Substitutions in an antibody Fv against a SpoVG family protein

A lone tyrosine is the only aromatic residue at this site on the target, a septation protein of the SpoVG family from Pygmaiobacter massiliensis. The rest of the site takes in strands, loops and a helix rich in charged side chains. Every structure and binding effect described here is a computational prediction, not a measurement.

Target sequence: MNFKVLEFQRLNTKGTCKALATVQFEGCLLVEGIKLLKLPSGYRLSMPTRKAADCYHEIVKITAPEVSKSLRRTLIEEYEEKGEHHAARPI

Starting Fv: VH: EVQLVQSGAEVKKPGESLKISCKASGYTFTSYYIGWVRQMPGKGLEWMGIIDPSDSDTRYSPSFQGQVTISADKSISTAYLQWSSLKASDTAMYYCARLDPRAIKLDYWGQGTLVTVSS VL: DIQMTQSPSSLSASVGDRVTITCQASQDIRDFLNWYQQKPGKAPKLLIYDADDLQTGVPSRFSGSGSGTDFTLTISSLQPEDIATYYCQQTYSEDDFTFGQGTKVEIK

A model of the two together, with the target as the first chain:
Amino acid sequence: MNFKVLEFQRLNTKGTCKALATVQFEGCLLVEGIKLLKLPSGYRLSMPTRKAADCYHEIVKITAPEVSKSLRRTLIEEYEEKGEHHAARPI
Amino acid sequence: EVQLVQSGAEVKKPGESLKISCKASGYTFTSYYIGWVRQMPGKGLEWMGIIDPSDSDTRYSPSFQGQVTISADKSISTAYLQWSSLKASDTAMYYCARLDPRAIKLDYWGQGTLVTVSS
Amino acid sequence: DIQMTQSPSSLSASVGDRVTITCQASQDIRDFLNWYQQKPGKAPKLLIYDADDLQTGVPSRFSGSGSGTDFTLTISSLQPEDIATYYCQQTYSEDDFTFGQGTKVEIK
């Protein structure tokens, strides 16, 4: 599955969410609000969610592990190696 | 070459305090995390917790919360594991390992520190 | 709390045999699964990370597979130096990176 990062916004926060991304899959599906999290345990992706009852549920899921892994690595590279590309806003 | 060198073996009595060390070299210390793993004699590996040395943010396994303290001194590239009051059940091998937060993997390990706690 | 169960607990095989070790998670952990080798008297060594990625410097006879709850470590042709205990570890949890209980591999 081919994907392209169309938008990448670094967040200058003390929280775990470090970036937001918009990703286009197969040239035809756009997914907004993909989060790059930096937890004490390492980097994670969070897909878009909705609130249902008392918790948040991902409404987009990547079921192919190779695609999920490739996307995670792509966003980490964008965050760490191109830190000056999209300057973080002051908090 | 990445190296994690741990402090030497310890023989202690119940109730004594102890602080063991893990000195890192060969990489930028604050760019990786340090995790601690316990292995009791003849047993498997147990996760204890992790520290980000850049800001000292620390997370403990629920089994070890309140039992040990994990800390780091980034000025000398060293992580620590400490007990305020040792128990005989703390007798084990203790490993530090470097965690790569990019892939969440323990890619380099210290040689281990044997801690023996007996009356 | 995520429990990791390895099978078998131990095995004995001949040099050149294909060896398969399995690891089962108590819940879906996606691909957040690592494999380690620990030789007697030594620190553990990382073999596989993210379920199926080979760590640099690890022989290509080692491979990992699986996602979700069921994972496999395969040694395509067992060598004498592969005598060790093998551990899986989940890294899905934020606060508890639990290991499996280990699988001891011996040569017949």

HC and LC mark the binder's heavy and light chains, each numbered sequentially. Each mutant is built on and compared with the baseline, the best design up to that point.

1. Would you expect HC p.Leu99Phe/LC p.Asp53Glu to destabilise the complex? No, it is predicted to be greatly stabilised. The starting Fv cannot be placed reliably on the target. Now HC Phe99, in CDR-H3, lies against target Ser41 and Gly42, while LC Glu53, in CDR-L2, forms salt bridges with target Lys69 and Arg73. A broad ring plausibly suits those small loop residues, and a longer acid the basic helix, but their contributions cannot be separated. Both enter the baseline.

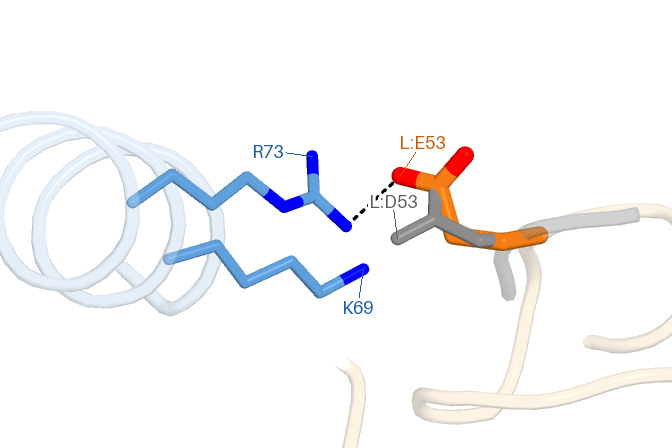
LC p.Asp53Glu beside target Lys69 and Arg73, with the old side chain grey, the new one orange and target residues blue. Throughout, dashed lines are the polar contacts of just the one model drawn; some don't hold up in repeat predictions, and the text doesn't count them.

2. Does HC p.Tyr33Gly favour binding or disfavour it? Favours it, by prediction. The CDR-H1 tyrosine hydrogen-bonds to the backbone of target Leu39 and rests on Pro40, whereas glycine makes no lasting contact. However, HC Asp57 now meets target Pro40, and the LC Glu94 backbone bonds to target Ser41. Removing the ring may let this target loop settle better among the CDRs. The glycine is kept.

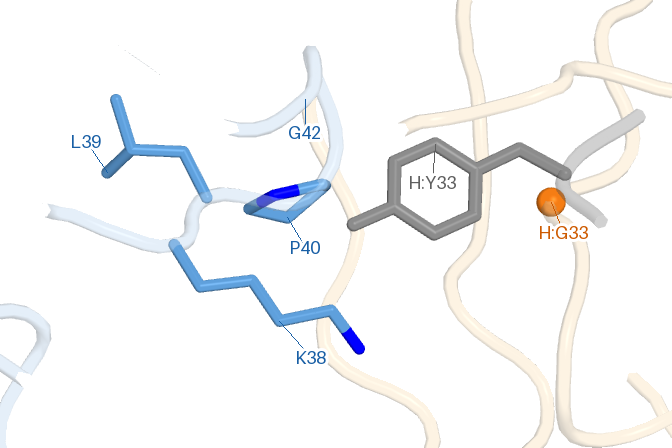
HC p.Tyr33Gly with target Lys38, Leu39, Pro40 and Gly42.

3. Is HC p.Ala103Glu a good idea or a bad one for binding? Neither, really: predicted binding holds steady. This CDR-H3 alanine only grazes target Arg72, and glutamate only grazes Arg72 and Arg73. The charges are complementary, but no salt bridge forms, which may be why nothing is gained. Alanine stays.

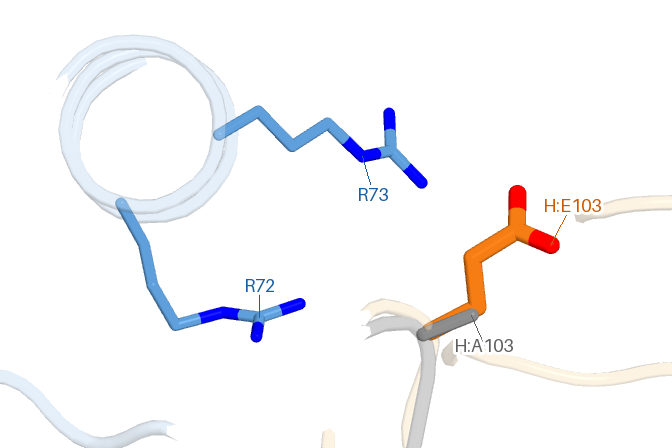
HC p.Ala103Glu near target Arg72 and Arg73.

4. Gain, loss or no change from HC p.Ile50Gln? A predicted loss. In CDR-H2, isoleucine gives target Pro40 a nonpolar surface to lean on. Glutamine hydrogen-bonds to that proline's backbone instead, and the backbone bonds from LC Ser93 to target Arg44 and from LC Glu94 to target Ser41 disappear. The new bond apparently cannot repay the disturbed fit, and the baseline stands.

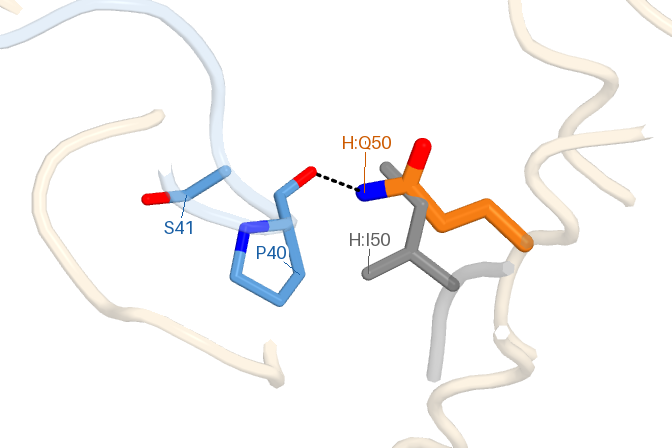
HC p.Ile50Gln beside target Pro40 and Ser41.

5. Suppose HC p.Arg59Val/LC p.Glu94Trp were present: would the Fv be a poorer binder? No, it is modelled as about as good as before. Valine in CDR-H2 touches target Pro40, as arginine does. Tryptophan in CDR-L3 keeps glutamate's contact with target Leu39 and backbone bond to Ser41, and also reaches Leu37 and Arg44. HC Asp52 gains contact with target Pro40, but HC Ile104 loses target Arg72. These shifts may cancel, and neither substitution is retained.

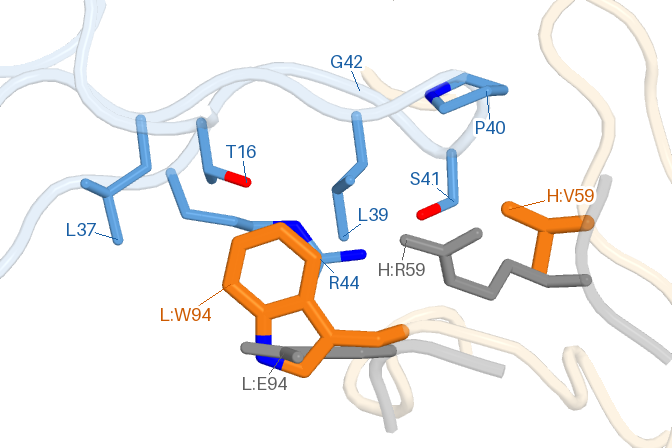
LC p.Glu94Trp and HC p.Arg59Val around target Leu37, Leu39, Pro40, Ser41 and Arg44.

6. Would you expect HC p.Pro101Val/HC p.Ile104Arg to destabilise the complex? Yes, severely, according to the prediction. In the baseline's CDR-H3, Pro101 shares a backbone-to-backbone hydrogen bond with target Tyr43, and Ile104 nestles against target Arg44 and Arg72. The mutant has no dependable binding position. Losing proline may loosen the CDR, and the added arginine may be repelled by the target's own; either or both could be responsible. The pair is dropped.

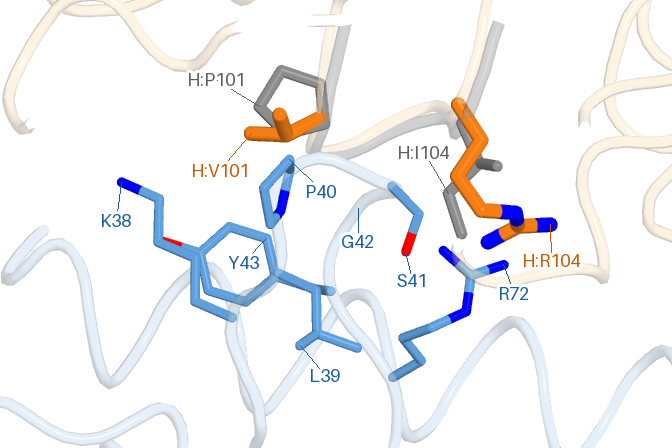
HC p.Pro101Val/HC p.Ile104Arg with the target stretch from Lys38 to Tyr43, and Arg72.

7. Does LC p.Asp31Leu favour binding or disfavour it? The prediction is that it favours it. Aspartate in CDR-L1 touches only target Pro65, while leucine spreads across Pro65, Glu66 and Lys69. It probably suits their hydrocarbon portions, and it removes a negative charge near Glu66. LC Arg30 gains contact with target Pro65 and a hydrogen bond to the target Ile62 backbone, though LC Asp50 loses its backbone bond to target Lys69. Leucine joins the baseline.

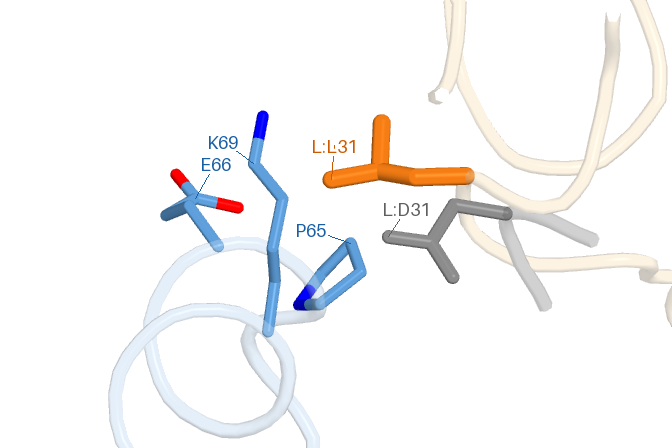
LC p.Asp31Leu against target Pro65, Glu66 and Lys69.

8. Good idea or bad for binding, HC p.Thr58Arg/HC p.Arg102Gln? Bad idea; predicted binding drops. HC position 58, in CDR-H2, merely brushes target Pro40 with either side chain. In CDR-H3, glutamine preserves arginine's contacts with target Tyr43 and Ile76 and its backbone bond to Arg72, but no longer reaches Glu80. Losing a long, positive side chain beside that acid is the likelier cause, although it is not tested alone. Neither is kept.

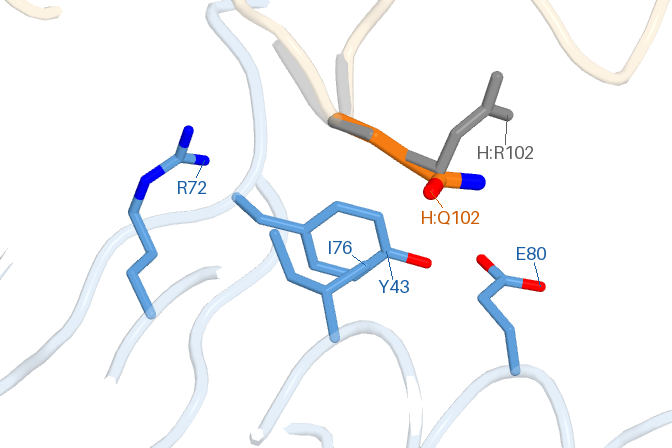
HC p.Arg102Gln with target Tyr43, Arg72, Ile76 and Glu80.

9. Gain, loss or no change from LC p.Thr91Val? No real change is predicted. This CDR-L3 residue hydrogen-bonds to target Arg44 through its backbone, and the similarly shaped valine does likewise. The hydroxyl seems dispensable, but with no benefit from removing it, threonine remains.

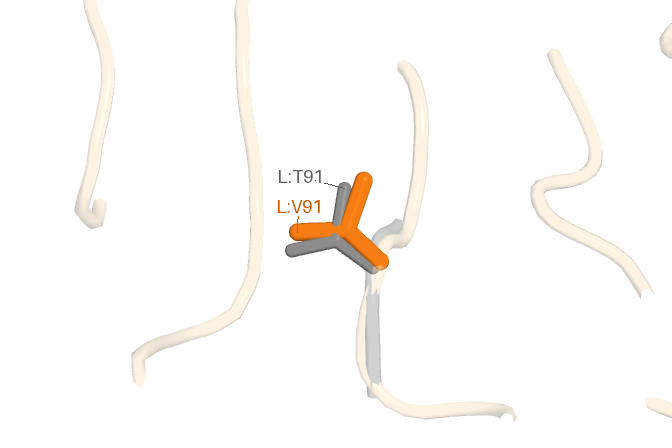
LC p.Thr91Val, with no target residue near enough to be drawn.

10. Suppose LC p.Tyr92His were present: would binding be poorer? No, it is computed to be much as before. This next CDR-L3 residue also bonds to target Arg44 through its backbone, which a smaller, more polar ring apparently leaves undisturbed. The baseline keeps tyrosine.

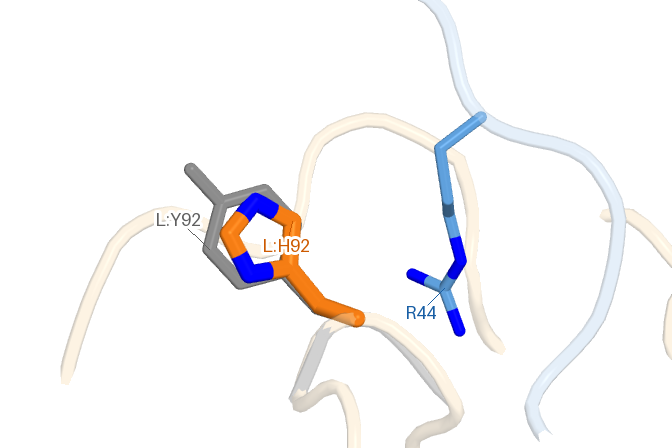
LC p.Tyr92His near target Arg44.

11. Would you expect HC p.Arg102Glu/LC p.Asp50Gln to destabilise the complex? Yes, the predicted destabilisation is large. In the baseline, HC Arg102 lies along target Tyr43, Ile76 and Glu80, and LC Asp50, in CDR-L2, touches target Lys69 and forms a salt bridge with Arg73. The mutant cannot be positioned with any certainty. It would bring an acid near target Glu80 and withdraw one from the basic patch, so both substitutions plausibly hurt, in unknown shares. Both are discarded.

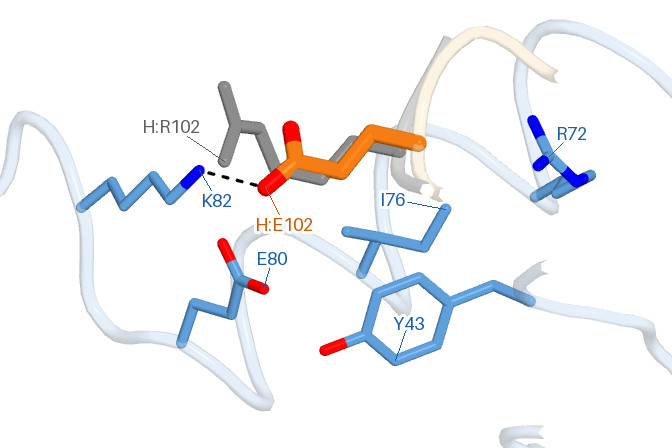
HC p.Arg102Glu with target Tyr43, Arg72, Ile76, Glu80 and Lys82.

12. Does LC p.Tyr92Phe favour binding or disfavour it? Neither, it seems from the prediction. The backbone bond to target Arg44 survives removal of the hydroxyl. Together with the histidine mutant, this suggests that the main chain does the work here, although only ring side chains have been compared. Tyrosine stays.

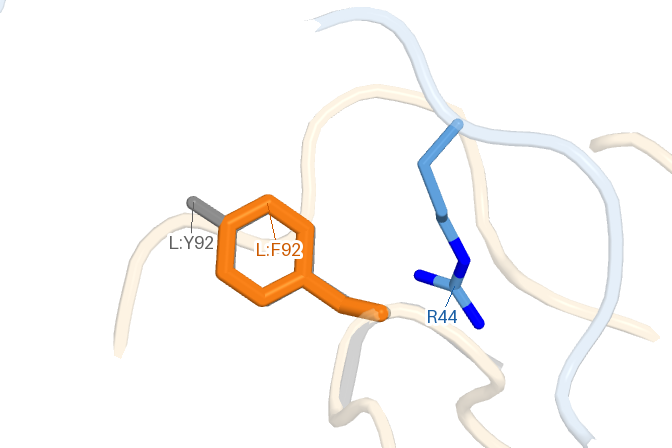
LC p.Tyr92Phe near target Arg44.

13. Is HC p.Ile50Met a good idea or a bad one? A bad one, as modelled binding falls. Methionine touches target Ser41 in place of Pro40. LC Asp50 gains a salt bridge with target Arg72, but HC Pro101 loses target Lys38, and the LC Ser93 and Glu94 backbone bonds vanish, as with glutamine. Since polar and nonpolar replacements both fare worse, isoleucine's compact, branched shape probably matters. It remains in the baseline.

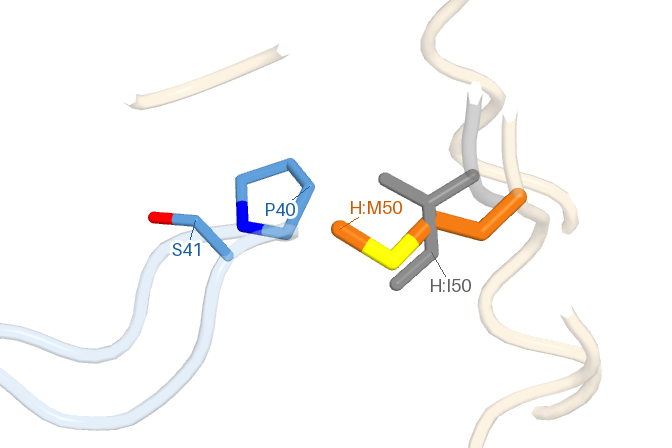
HC p.Ile50Met beside target Pro40 and Ser41.

14. Gain, loss or no change from HC p.Thr58Leu? Essentially no change in predicted binding. Threonine and leucine alike only skim target Pro40, so this CDR-H2 position appears too peripheral for extra nonpolar surface to help. Threonine is retained.

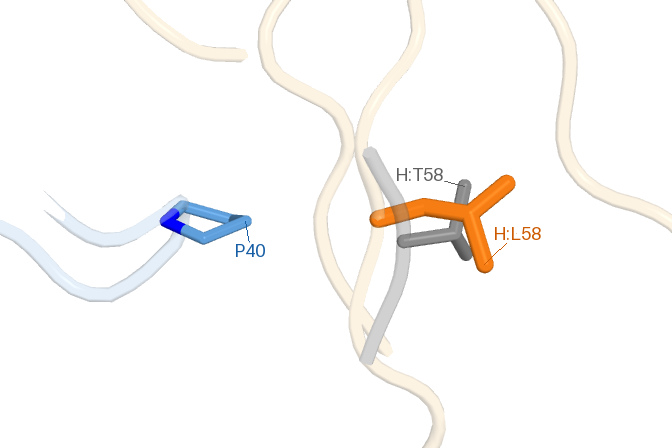
HC p.Thr58Leu near target Pro40.

15. Suppose LC p.Arg30Val were present: would the Fv bind less well? Yes, a poorer binder is predicted. The CDR-L1 arginine rests on target Pro65 and hydrogen-bonds to Ser68 and the Ile62 backbone. Valine, short and unable to hydrogen-bond through its side chain, keeps only Pro65. A new salt bridge from LC Asp50 to target Arg72 apparently does not compensate, and arginine stays.

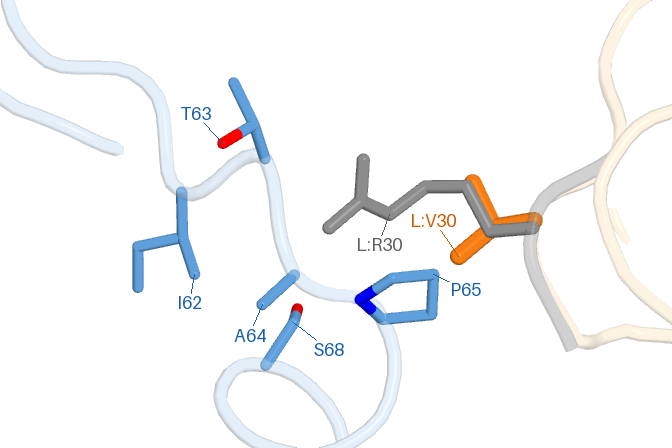
LC p.Arg30Val with target Ile62, Thr63, Ala64, Pro65 and Ser68.

The best design overall is mutant 7, which carries HC p.Tyr33Gly/HC p.Leu99Phe/LC p.Asp31Leu/LC p.Asp53Glu. It is predicted to bind far better than the starting Fv, with a confidently modelled interface.

Final Fv: VH: EVQLVQSGAEVKKPGESLKISCKASGYTFTSYGIGWVRQMPGKGLEWMGIIDPSDSDTRYSPSFQGQVTISADKSISTAYLQWSSLKASDTAMYYCARFDPRAIKLDYWGQGTLVTVSS VL: DIQMTQSPSSLSASVGDRVTITCQASQDIRLFLNWYQQKPGKAPKLLIYDADELQTGVPSRFSGSGSGTDFTLTISSLQPEDIATYYCQQTYSEDDFTFGQGTKVEIK

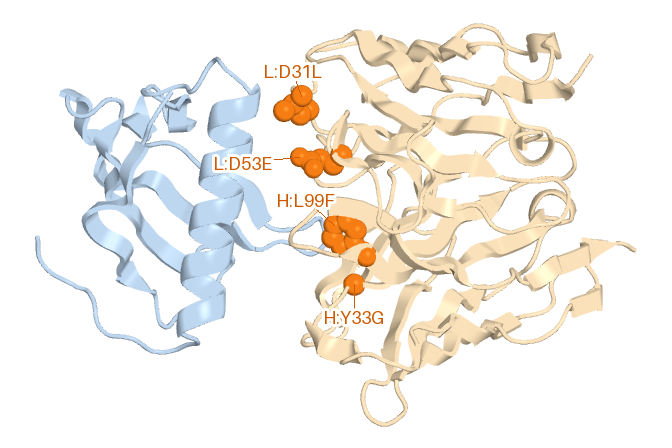
The whole final complex, with the target pale blue, the binder pale orange and side chains that differ from the start as orange spheres.

What does this target want from a binder? Around the target's Pro40 loop, the predictions favour a close fit without crowding: branched isoleucine at HC 50, glycine rather than tyrosine at HC 33, and phenylalanine at HC 99, which arrived together with LC Glu53. Target Arg44 is held by the backbone of LC 91 to 93, where the side chains tried at 91 and 92 make little difference.

Along the target helix, the predictions favour leucine at LC 31 over Pro65, with a long hydrogen-bond donor, arginine, at LC 30. Acids at LC 50, 52 and 53 meet target Lys69 and Arg73, while HC Arg102 extends towards target Glu80. That arginine, HC Pro101, HC Ile104 and LC Asp50 look worth preserving, though each was changed only as part of a pair.

The predictions argue against longer, unbranched side chains at HC 50, a short nonpolar one at LC 30, and probably charges that match nearby target charges. They show no reward for the extra bulk or charge tried at the marginal positions HC 58 and HC 103.